The surface this binder covers, on an arylamine N-acetyltransferase from Nocardioidaceae, has two parts: a loop presenting proline and histidine, and a patch of aromatic and charged side chains contributed by strands and a helix.

Target sequence: MIEGYLRRLGLEGRPEATYETLVDLHHRHLDTLPYENLSIMLAAIGATRAPDAVDPVETLERVAAGGNAGYCFHNNGVFSLALAELGFDVVRRTGQMLEATGPSGTLDHLALEIRGLATAANPGGRWVVDVGYGDGFRDPLPLVEGHFRQSGFVYRLARVGESGWTFHHDPHGSFNGSFVRGSVTQEEVEASHLRLSTPPDGDFTRKLVVQRRDASGAETVRSIRHLRTGEGAFERELRDFEQWRTALGRLGLSFRGVEEDALRELHKRQAAEYDDWLLTR

Starting minibinder, 67 residues: DDLDLDDVDDLFRKYADDLRVPDAFERFLDSDLSEKDRRTLRKIVDLFKRDPDSQFPIMARAKQYSY

Backbone model:
């Protein structure tokens, strides 16, 4: 089942469920599959009937065929499925996005914990993994309280009860962090996906976002803004359609099955929405 | 000495795009700012130096005003 996904990540066969495999897969997923909401945006502008469902098997099949994963539920859905198939002890947990005033109060994120994977540096053997933040951490984090430096970024974990945590994202990042507790059912993930992907109120229906975390930084196209944090930081506007499309492709976004006219309409709407924000801010 | 959050919000309403990352705050003190805004920005810069963990909640507040 997962062999096609592993081949997409550049692997043949099934690696052993070791800490080194976990790190390698975390890197390979982030290097290969951008975090993005393209299927949600295309549905929101009426170019397609519906966003991609968050079923992990469907996501696995699409990725294996050369397509995109999606946003947090798709990426961590397929990642958790693949890790479980390899023999990792994976727990799927609810995440609330961290707002300035505290946790959002809603299921906004699918968070992942790995258990039973002790190392000398982390004898407790619990790890936070996440390929669904977009510009988040590149290496798994040990599930202990502390500050963790990667690529010049600083992440922070604080414990919440016996099993939960608050993740504080690097201050340069695109979001603040997450508050993670309990466990989640696929039905709850699907309900949250419907809420987040349904216009006009769904949080992922107004701005295209495409993000890739690499070894030295993170790169984002949000609407028509193109920016990099970490090594080689920059910011620019992508008002030319061909520049915009090229930038998205360089982040690893696939255009399989996407009509060019739909992409042109999306770019036009994103530029107009951005211009409206500039005028009304 | 206390950081007034209304003053912080006033600053970010005007300059969130200039204050997008913590590194930008001290450099932005060179900008043409009102006395109130300069005073608020100075307090934040001093807070970042005294308590680097303050960057987490302060940047969370700034992001409310960003694109």

All structures and binding outcomes here are computed, not measured.

The binder's fourth helix lies along target residues 169–176, with binder Phe56 and Met59 against target Pro171. The binder's terminal Tyr67 sits in the second patch, where binder Asp17 pairs with target Arg225 and Arg281. Each mutant is built on the running best, initially the starting design, and its substitutions carry forward only if predicted binding improves.

The first mutant, p.Ala60Val, enlarges a fourth-helix residue resting on target Ala100 and Asn176. Grafting it onto the running best loosens the predicted grip. Valine keeps both neighbours, but the binder's Arg20 loses its salt bridge to target Glu235, and its Asp53 and Phe56 lose target His147 and His168, respectively. The extra bulk may displace the helix.

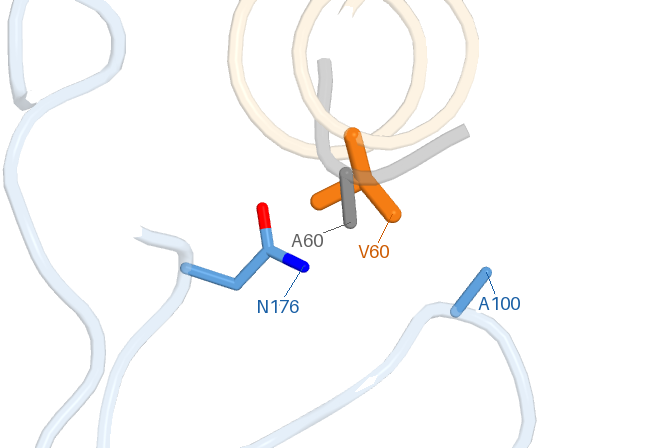
Binder p.Ala60Val, old side chain gray and new orange, beside target Ala100 and Asn176 in blue. These views use one predicted model apiece and draw its polar contacts as dashes; only those that persist from model to model count as bonds in the text.

In p.Pro22Ala/p.Ala60Pro/p.Arg61Glu/p.Tyr67Leu, the original proline touches target Pro171 and His172, positions 60 and 61 adjoin target Ala100, and the tyrosine hydrogen-bonds to target Ser223 and Glu273. This mutant is predicted to bind far less strongly than the running best. No reliable pose emerges; losing the tyrosine and putting proline into a helix are both plausible causes.

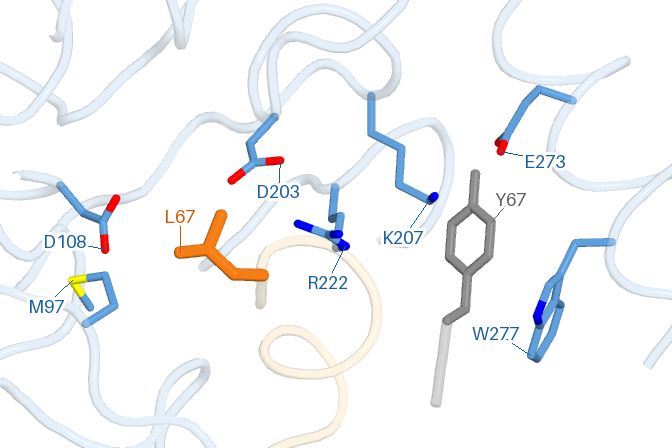
Binder p.Tyr67Leu laid onto the earlier pose, near target Lys207, Arg222, Glu273 and Trp277.

With p.Gln64Tyr, a ring replaces a fourth-helix glutamine lying against target Ala100. The modelled complex shows greatly impaired binding. The tyrosine finds no lasting partner, binder Asp17 loses target Arg281, and binder Tyr67 loses some packing, suggesting a disturbance that spreads across the interface.

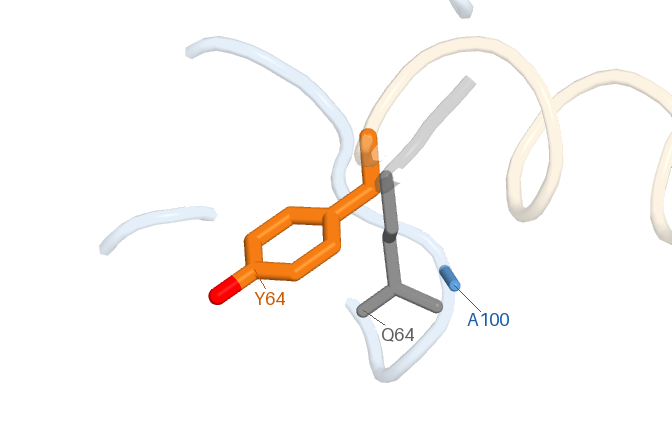
Binder p.Gln64Tyr beside target Ala100.

The substitution p.Arg61Asn changes a fourth-helix residue that only grazes target Ala100. Predicted binding is severely impaired, with no dependable placement of the binder. So marginal a contact cannot explain this; arginine may support the helix, which asparagine generally favors less.

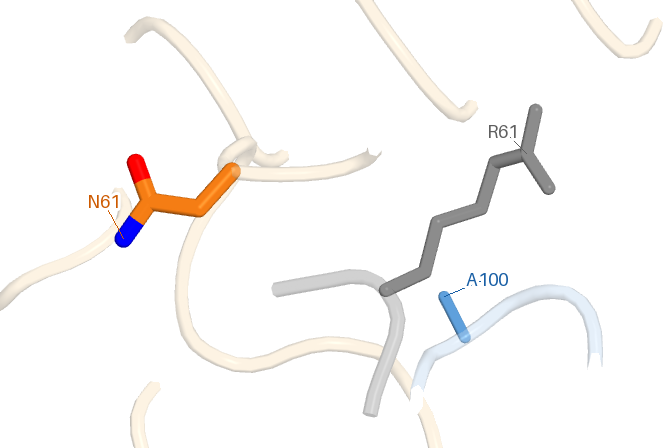
Binder p.Arg61Asn laid onto the earlier pose, near target Ala100.

Next, p.Pro22Lys/p.Asp53Ser/p.Met59Leu/p.Lys63Arg alters the proline and methionine against target Pro171, the aspartate bonded to target His147, and the lysine bonded to the backbone of target Gly173. This binder is expected to bind much more weakly. Its pose is unresolved, and no single substitution can take the blame.

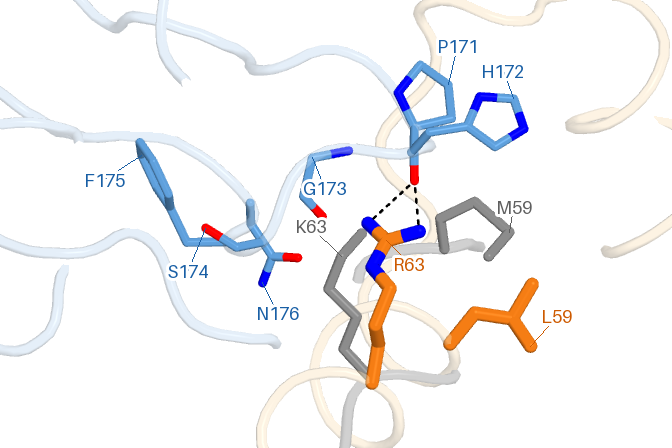
Binder p.Lys63Arg/p.Met59Leu along target Pro171 through Asn176.

The mutant p.Asp17Glu/p.Val21Leu/p.Lys63Ala/p.Tyr67Phe changes residues touching target Arg225, His172, Gly173 and Glu273, respectively. It will presumably bind far more weakly than the running best, and the prediction settles on no clear pose. Three substitutions are conservative, but the lysine amine and tyrosine hydroxyl both disappear, and their hydrogen bonds may matter.

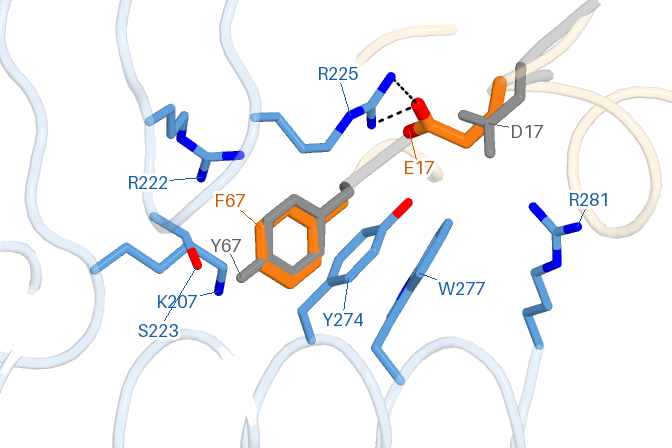
Binder p.Tyr67Phe/p.Asp17Glu with target Ser223, Arg225, Trp277 and Arg281.

In p.Asp17Arg/p.Phe56Tyr, the original aspartate pairs with target arginines, while the phenylalanine lies against target Arg156, His168, His169 and Pro171. Grafting these onto the running best leaves its predicted grip about unchanged, so neither is kept. Binder Arg17 faces the like charge of target Arg281, while binder Tyr56 retains the packing and adds a hydrogen bond to the backbone of target Val154. Gain and loss may cancel.

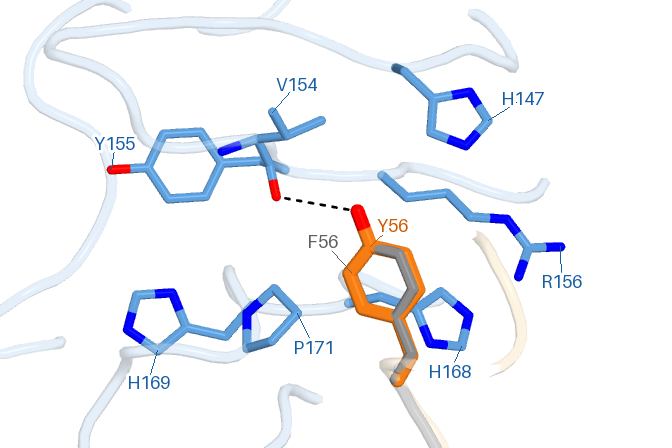
Binder p.Phe56Tyr among target Val154, Arg156, His168, His169 and Pro171.

The substitution p.Ser34Asp falls in a binder loop with no persistent target contact. Predicted binding is improved, and this becomes the running best. The aspartate makes no lasting contact either, so the interface offers no direct explanation; an effect on the loop's conformation is possible.

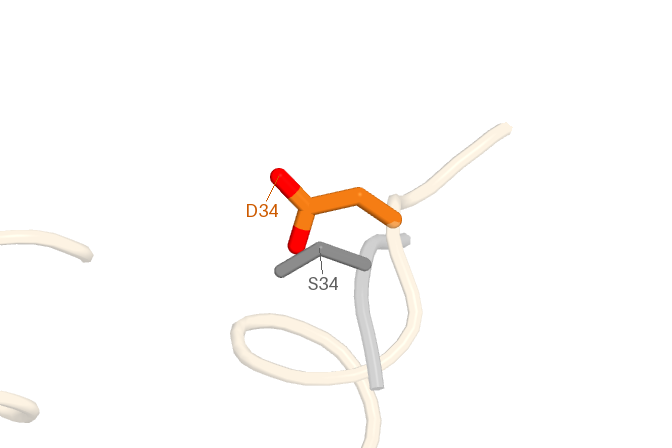
Binder p.Ser34Asp, with no target residue close enough to draw.

In p.Asp18Lys/p.Arg20Lys/p.Leu47Lys/p.Phe56Tyr, binder positions 18 and 47 lack regular partners, the arginine pairs with target Glu235, and the phenylalanine adjoins target Pro171. Following these substitutions, the binder is predicted to bind far more weakly. Its Lys20 keeps the salt bridge, but its Tyr56 loses target His169, its Asp17 loses target Arg225 and Trp277, and its Asp23 no longer bonds to target His172. Added positive charge may suit this arginine-bearing surface poorly.

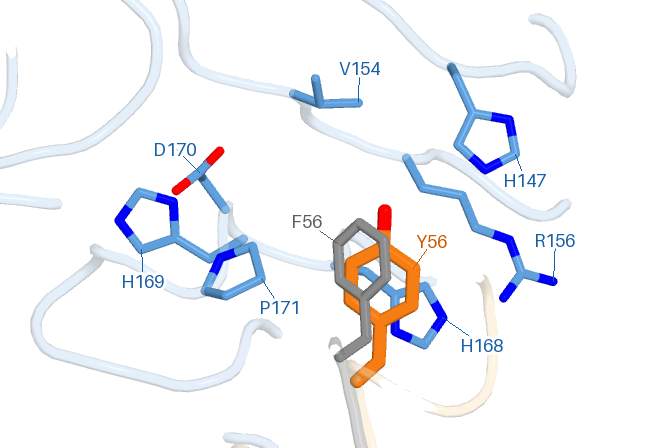
Binder p.Phe56Tyr with target Arg156, His168, His169 and Pro171.

The mutant p.Asp23Ser/p.Gln55Asn/p.Lys63Ile/p.Tyr65Lys replaces residues touching target His172, Pro171, the loop backbone and, faintly, Trp277, respectively. It is expected to bind much more weakly than the running best. No trustworthy pose results, though isoleucine's inability to reproduce lysine's hydrogen bonds is one candidate cause.

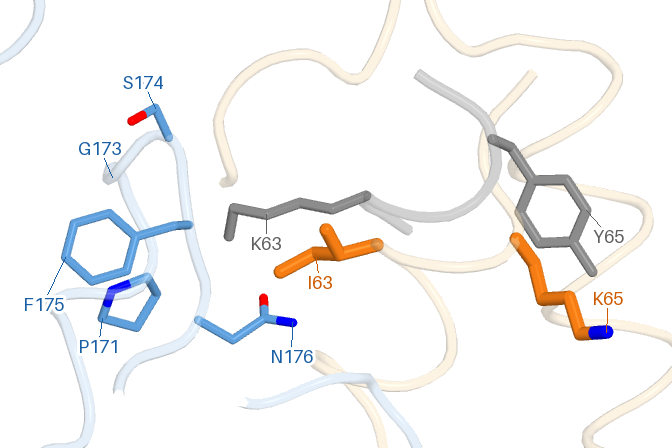
Binder p.Lys63Ile/p.Tyr65Lys laid onto the earlier pose, near target Pro171, Gly173 and Phe175.

With p.Asp23Gln/p.Ala60Gly, the changes fall on a second-helix aspartate bonded to target His172 and the alanine against target Ala100 and Asn176. Grafting them on greatly loosens the modelled grip. Glutamine keeps the hydrogen bond, but glycine scarcely reaches Asn176, and binder Tyr67 loses its bond to target Glu273. Glycine may cost both packing and helix rigidity, though it is not tested alone.

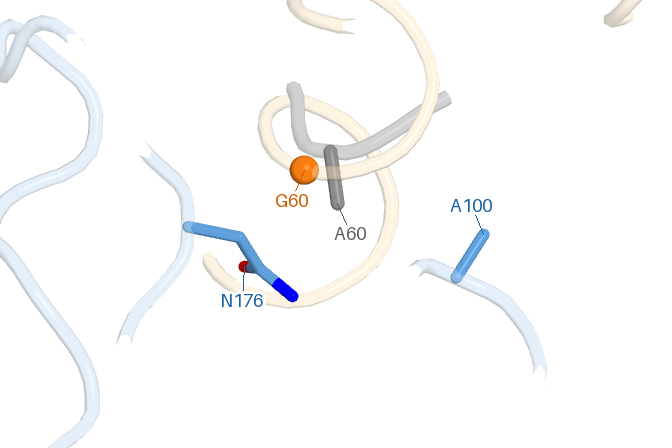
Binder p.Ala60Gly beside target Ala100 and Asn176.

In p.Arg20Lys/p.Asp53Glu/p.Met59Phe/p.Lys63Ile, the original residues engage target Glu235, His147, Pro171 and the loop backbone, respectively. The mutant is computed to bind far less strongly than the running best. Its placement is uncertain, as with each earlier replacement of binder Lys63, which implicates that lysine without isolating it.

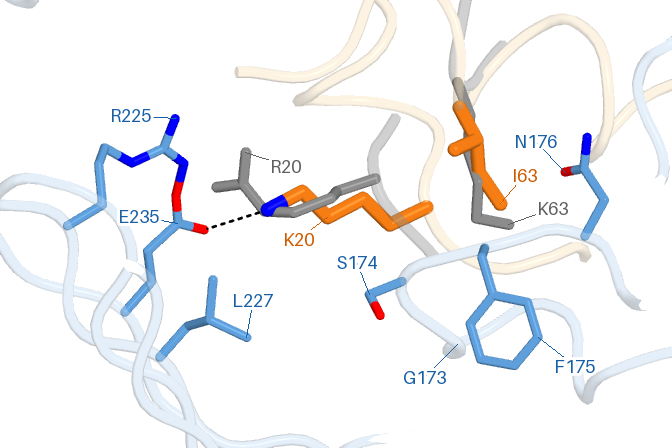
Binder p.Lys63Ile/p.Arg20Lys with target Gly173, Phe175, Arg225 and Glu235.

The substitution p.Arg61His returns to the arginine at the edge of target Ala100. The complex shows impaired predicted binding. Histidine is equally peripheral, yet binder Lys63 loses its packing against target Ser174 and Phe175. As with asparagine, poorer support for the fourth helix is a reasonable guess.

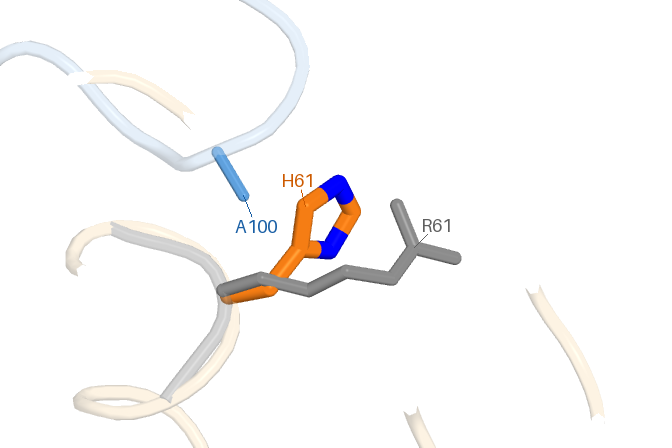
Binder p.Arg61His near target Ala100.

In p.Phe25Met/p.Gln55Glu/p.Ala60Pro/p.Ser66Leu, the phenylalanine has no stable target partner, the glutamine meets target Pro171, the alanine meets target Ala100 and Asn176, and the serine brushes target Trp277. Computed binding is strongly impaired. Those contacts survive, but binder Asp17 loses target Trp277 and binder Phe56 loses target His169. Proline may distort the helix, although the other substitutions could contribute.

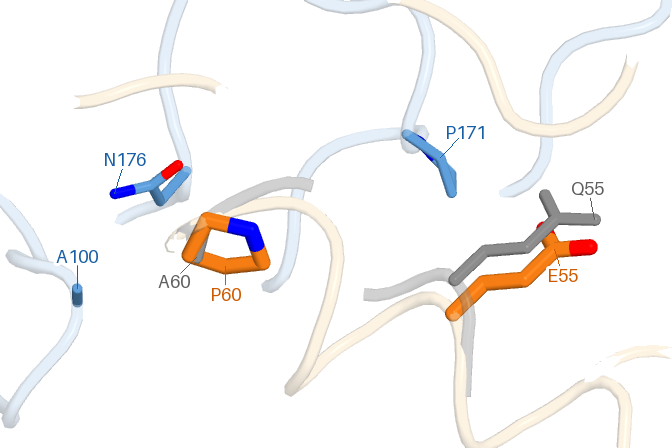
Binder p.Ala60Pro/p.Gln55Glu with target Ala100, Pro171 and Asn176.

The pair p.Ala16Gly/p.Pro57Asp changes first- and fourth-helix residues, neither in sustained contact with the target. This binder is predicted to bind more strongly and becomes the running best. The new residues also stay clear, but binder Asp53 gains a salt bridge to target Arg156, and binder Lys63 trades packing on target Ser174 and Phe175 for a bond to the latter's backbone. Removing proline may let the helix settle differently, but glycine's share is unknown.

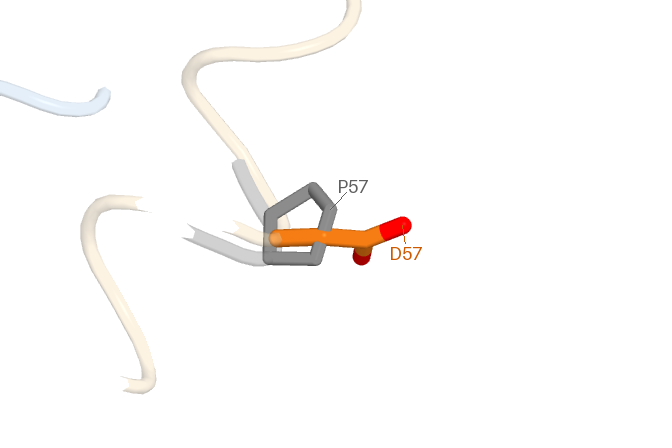
Binder p.Pro57Asp, with no target residue within drawing range.

In p.Val21Asn/p.Asp23Gln/p.Ala24Met/p.Ser54Ala, the loop valine touches target His172, the aspartate hydrogen-bonds to it, and the other two lack consistent contacts. The mutant is expected to bind more strongly than the running best, which it replaces. Binder Asn21 still meets the histidine, while binder Gln23 lets go, so that hydrogen bond appears dispensable. The contacts do not explain the gain; glutamine and alanine may favor their helices.

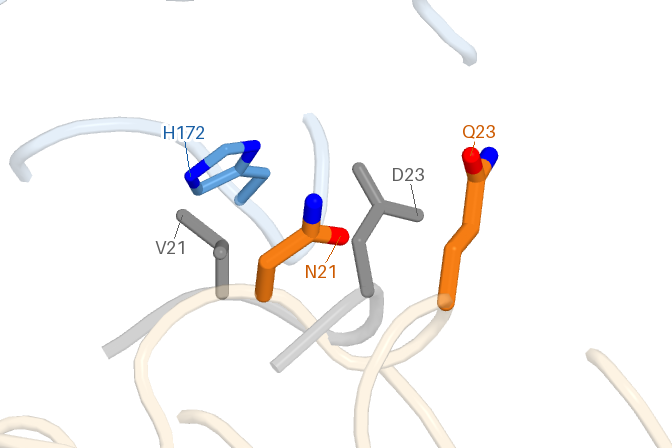
Binder p.Val21Asn/p.Asp23Gln beside target His172.

The mutant p.Lys63Glu/p.Tyr67Glu replaces the lysine bonded to the target loop's backbone and the tyrosine nestled against target Tyr274 and Trp277. Grafting these onto the running best sharply loosens its predicted grip, leaving no convincing pose. Glutamate cannot donate to backbone carbonyls, and at binder position 67 it would remove the ring and might repel target Glu273.

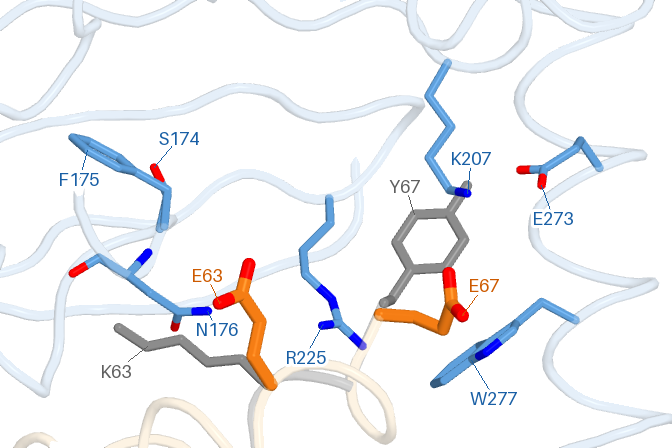
Binder p.Tyr67Glu/p.Lys63Glu laid onto the earlier pose, near target Phe175, Lys207, Glu273 and Trp277.

The overall best carries p.Ala16Gly/p.Val21Asn/p.Asp23Gln/p.Ala24Met/p.Ser34Asp/p.Ser54Ala/p.Pro57Asp. It is predicted to bind far better than the start, with a confidently modelled interface.

Final sequence: DDLDLDDVDDLFRKYGDDLRNPQMFERFLDSDLDEKDRRTLRKIVDLFKRDPDAQFDIMARAKQYSY

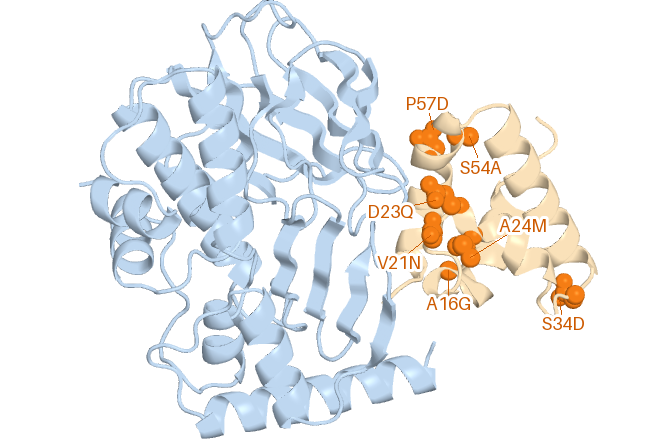
The final complex, target pale blue and binder pale orange, with side chains that differ from the start as orange spheres.

The predictions favor a binder that holds both parts of this surface. At the target loop, that means binder Lys63 donating hydrogen bonds to the backbone, an aromatic ring at binder position 56, and binder Pro22, Gln55 and Met59 around target Pro171, with binder Asp53 engaging target His147 and Arg156 nearby. At the other patch, binder Tyr67 supplies both ring and hydroxyl, and binder Arg20 pairs with target Glu235. Binder Asp17 complements the target's arginines, although its reversal is tolerated alongside p.Phe56Tyr. Much of this rests on contacts and combined substitutions.

The single substitutions favor keeping the binder's small Ala60, its Arg61 and its Gln64, and placing aspartate at position 34. The predictions argue against extra bulk facing target Ala100 and, less directly, against proline or glycine at binder position 60, several added lysines, or replacing Lys63 or Tyr67. The predicted gains come with changes at or beyond the rim of the interface that leave its central side chains in place.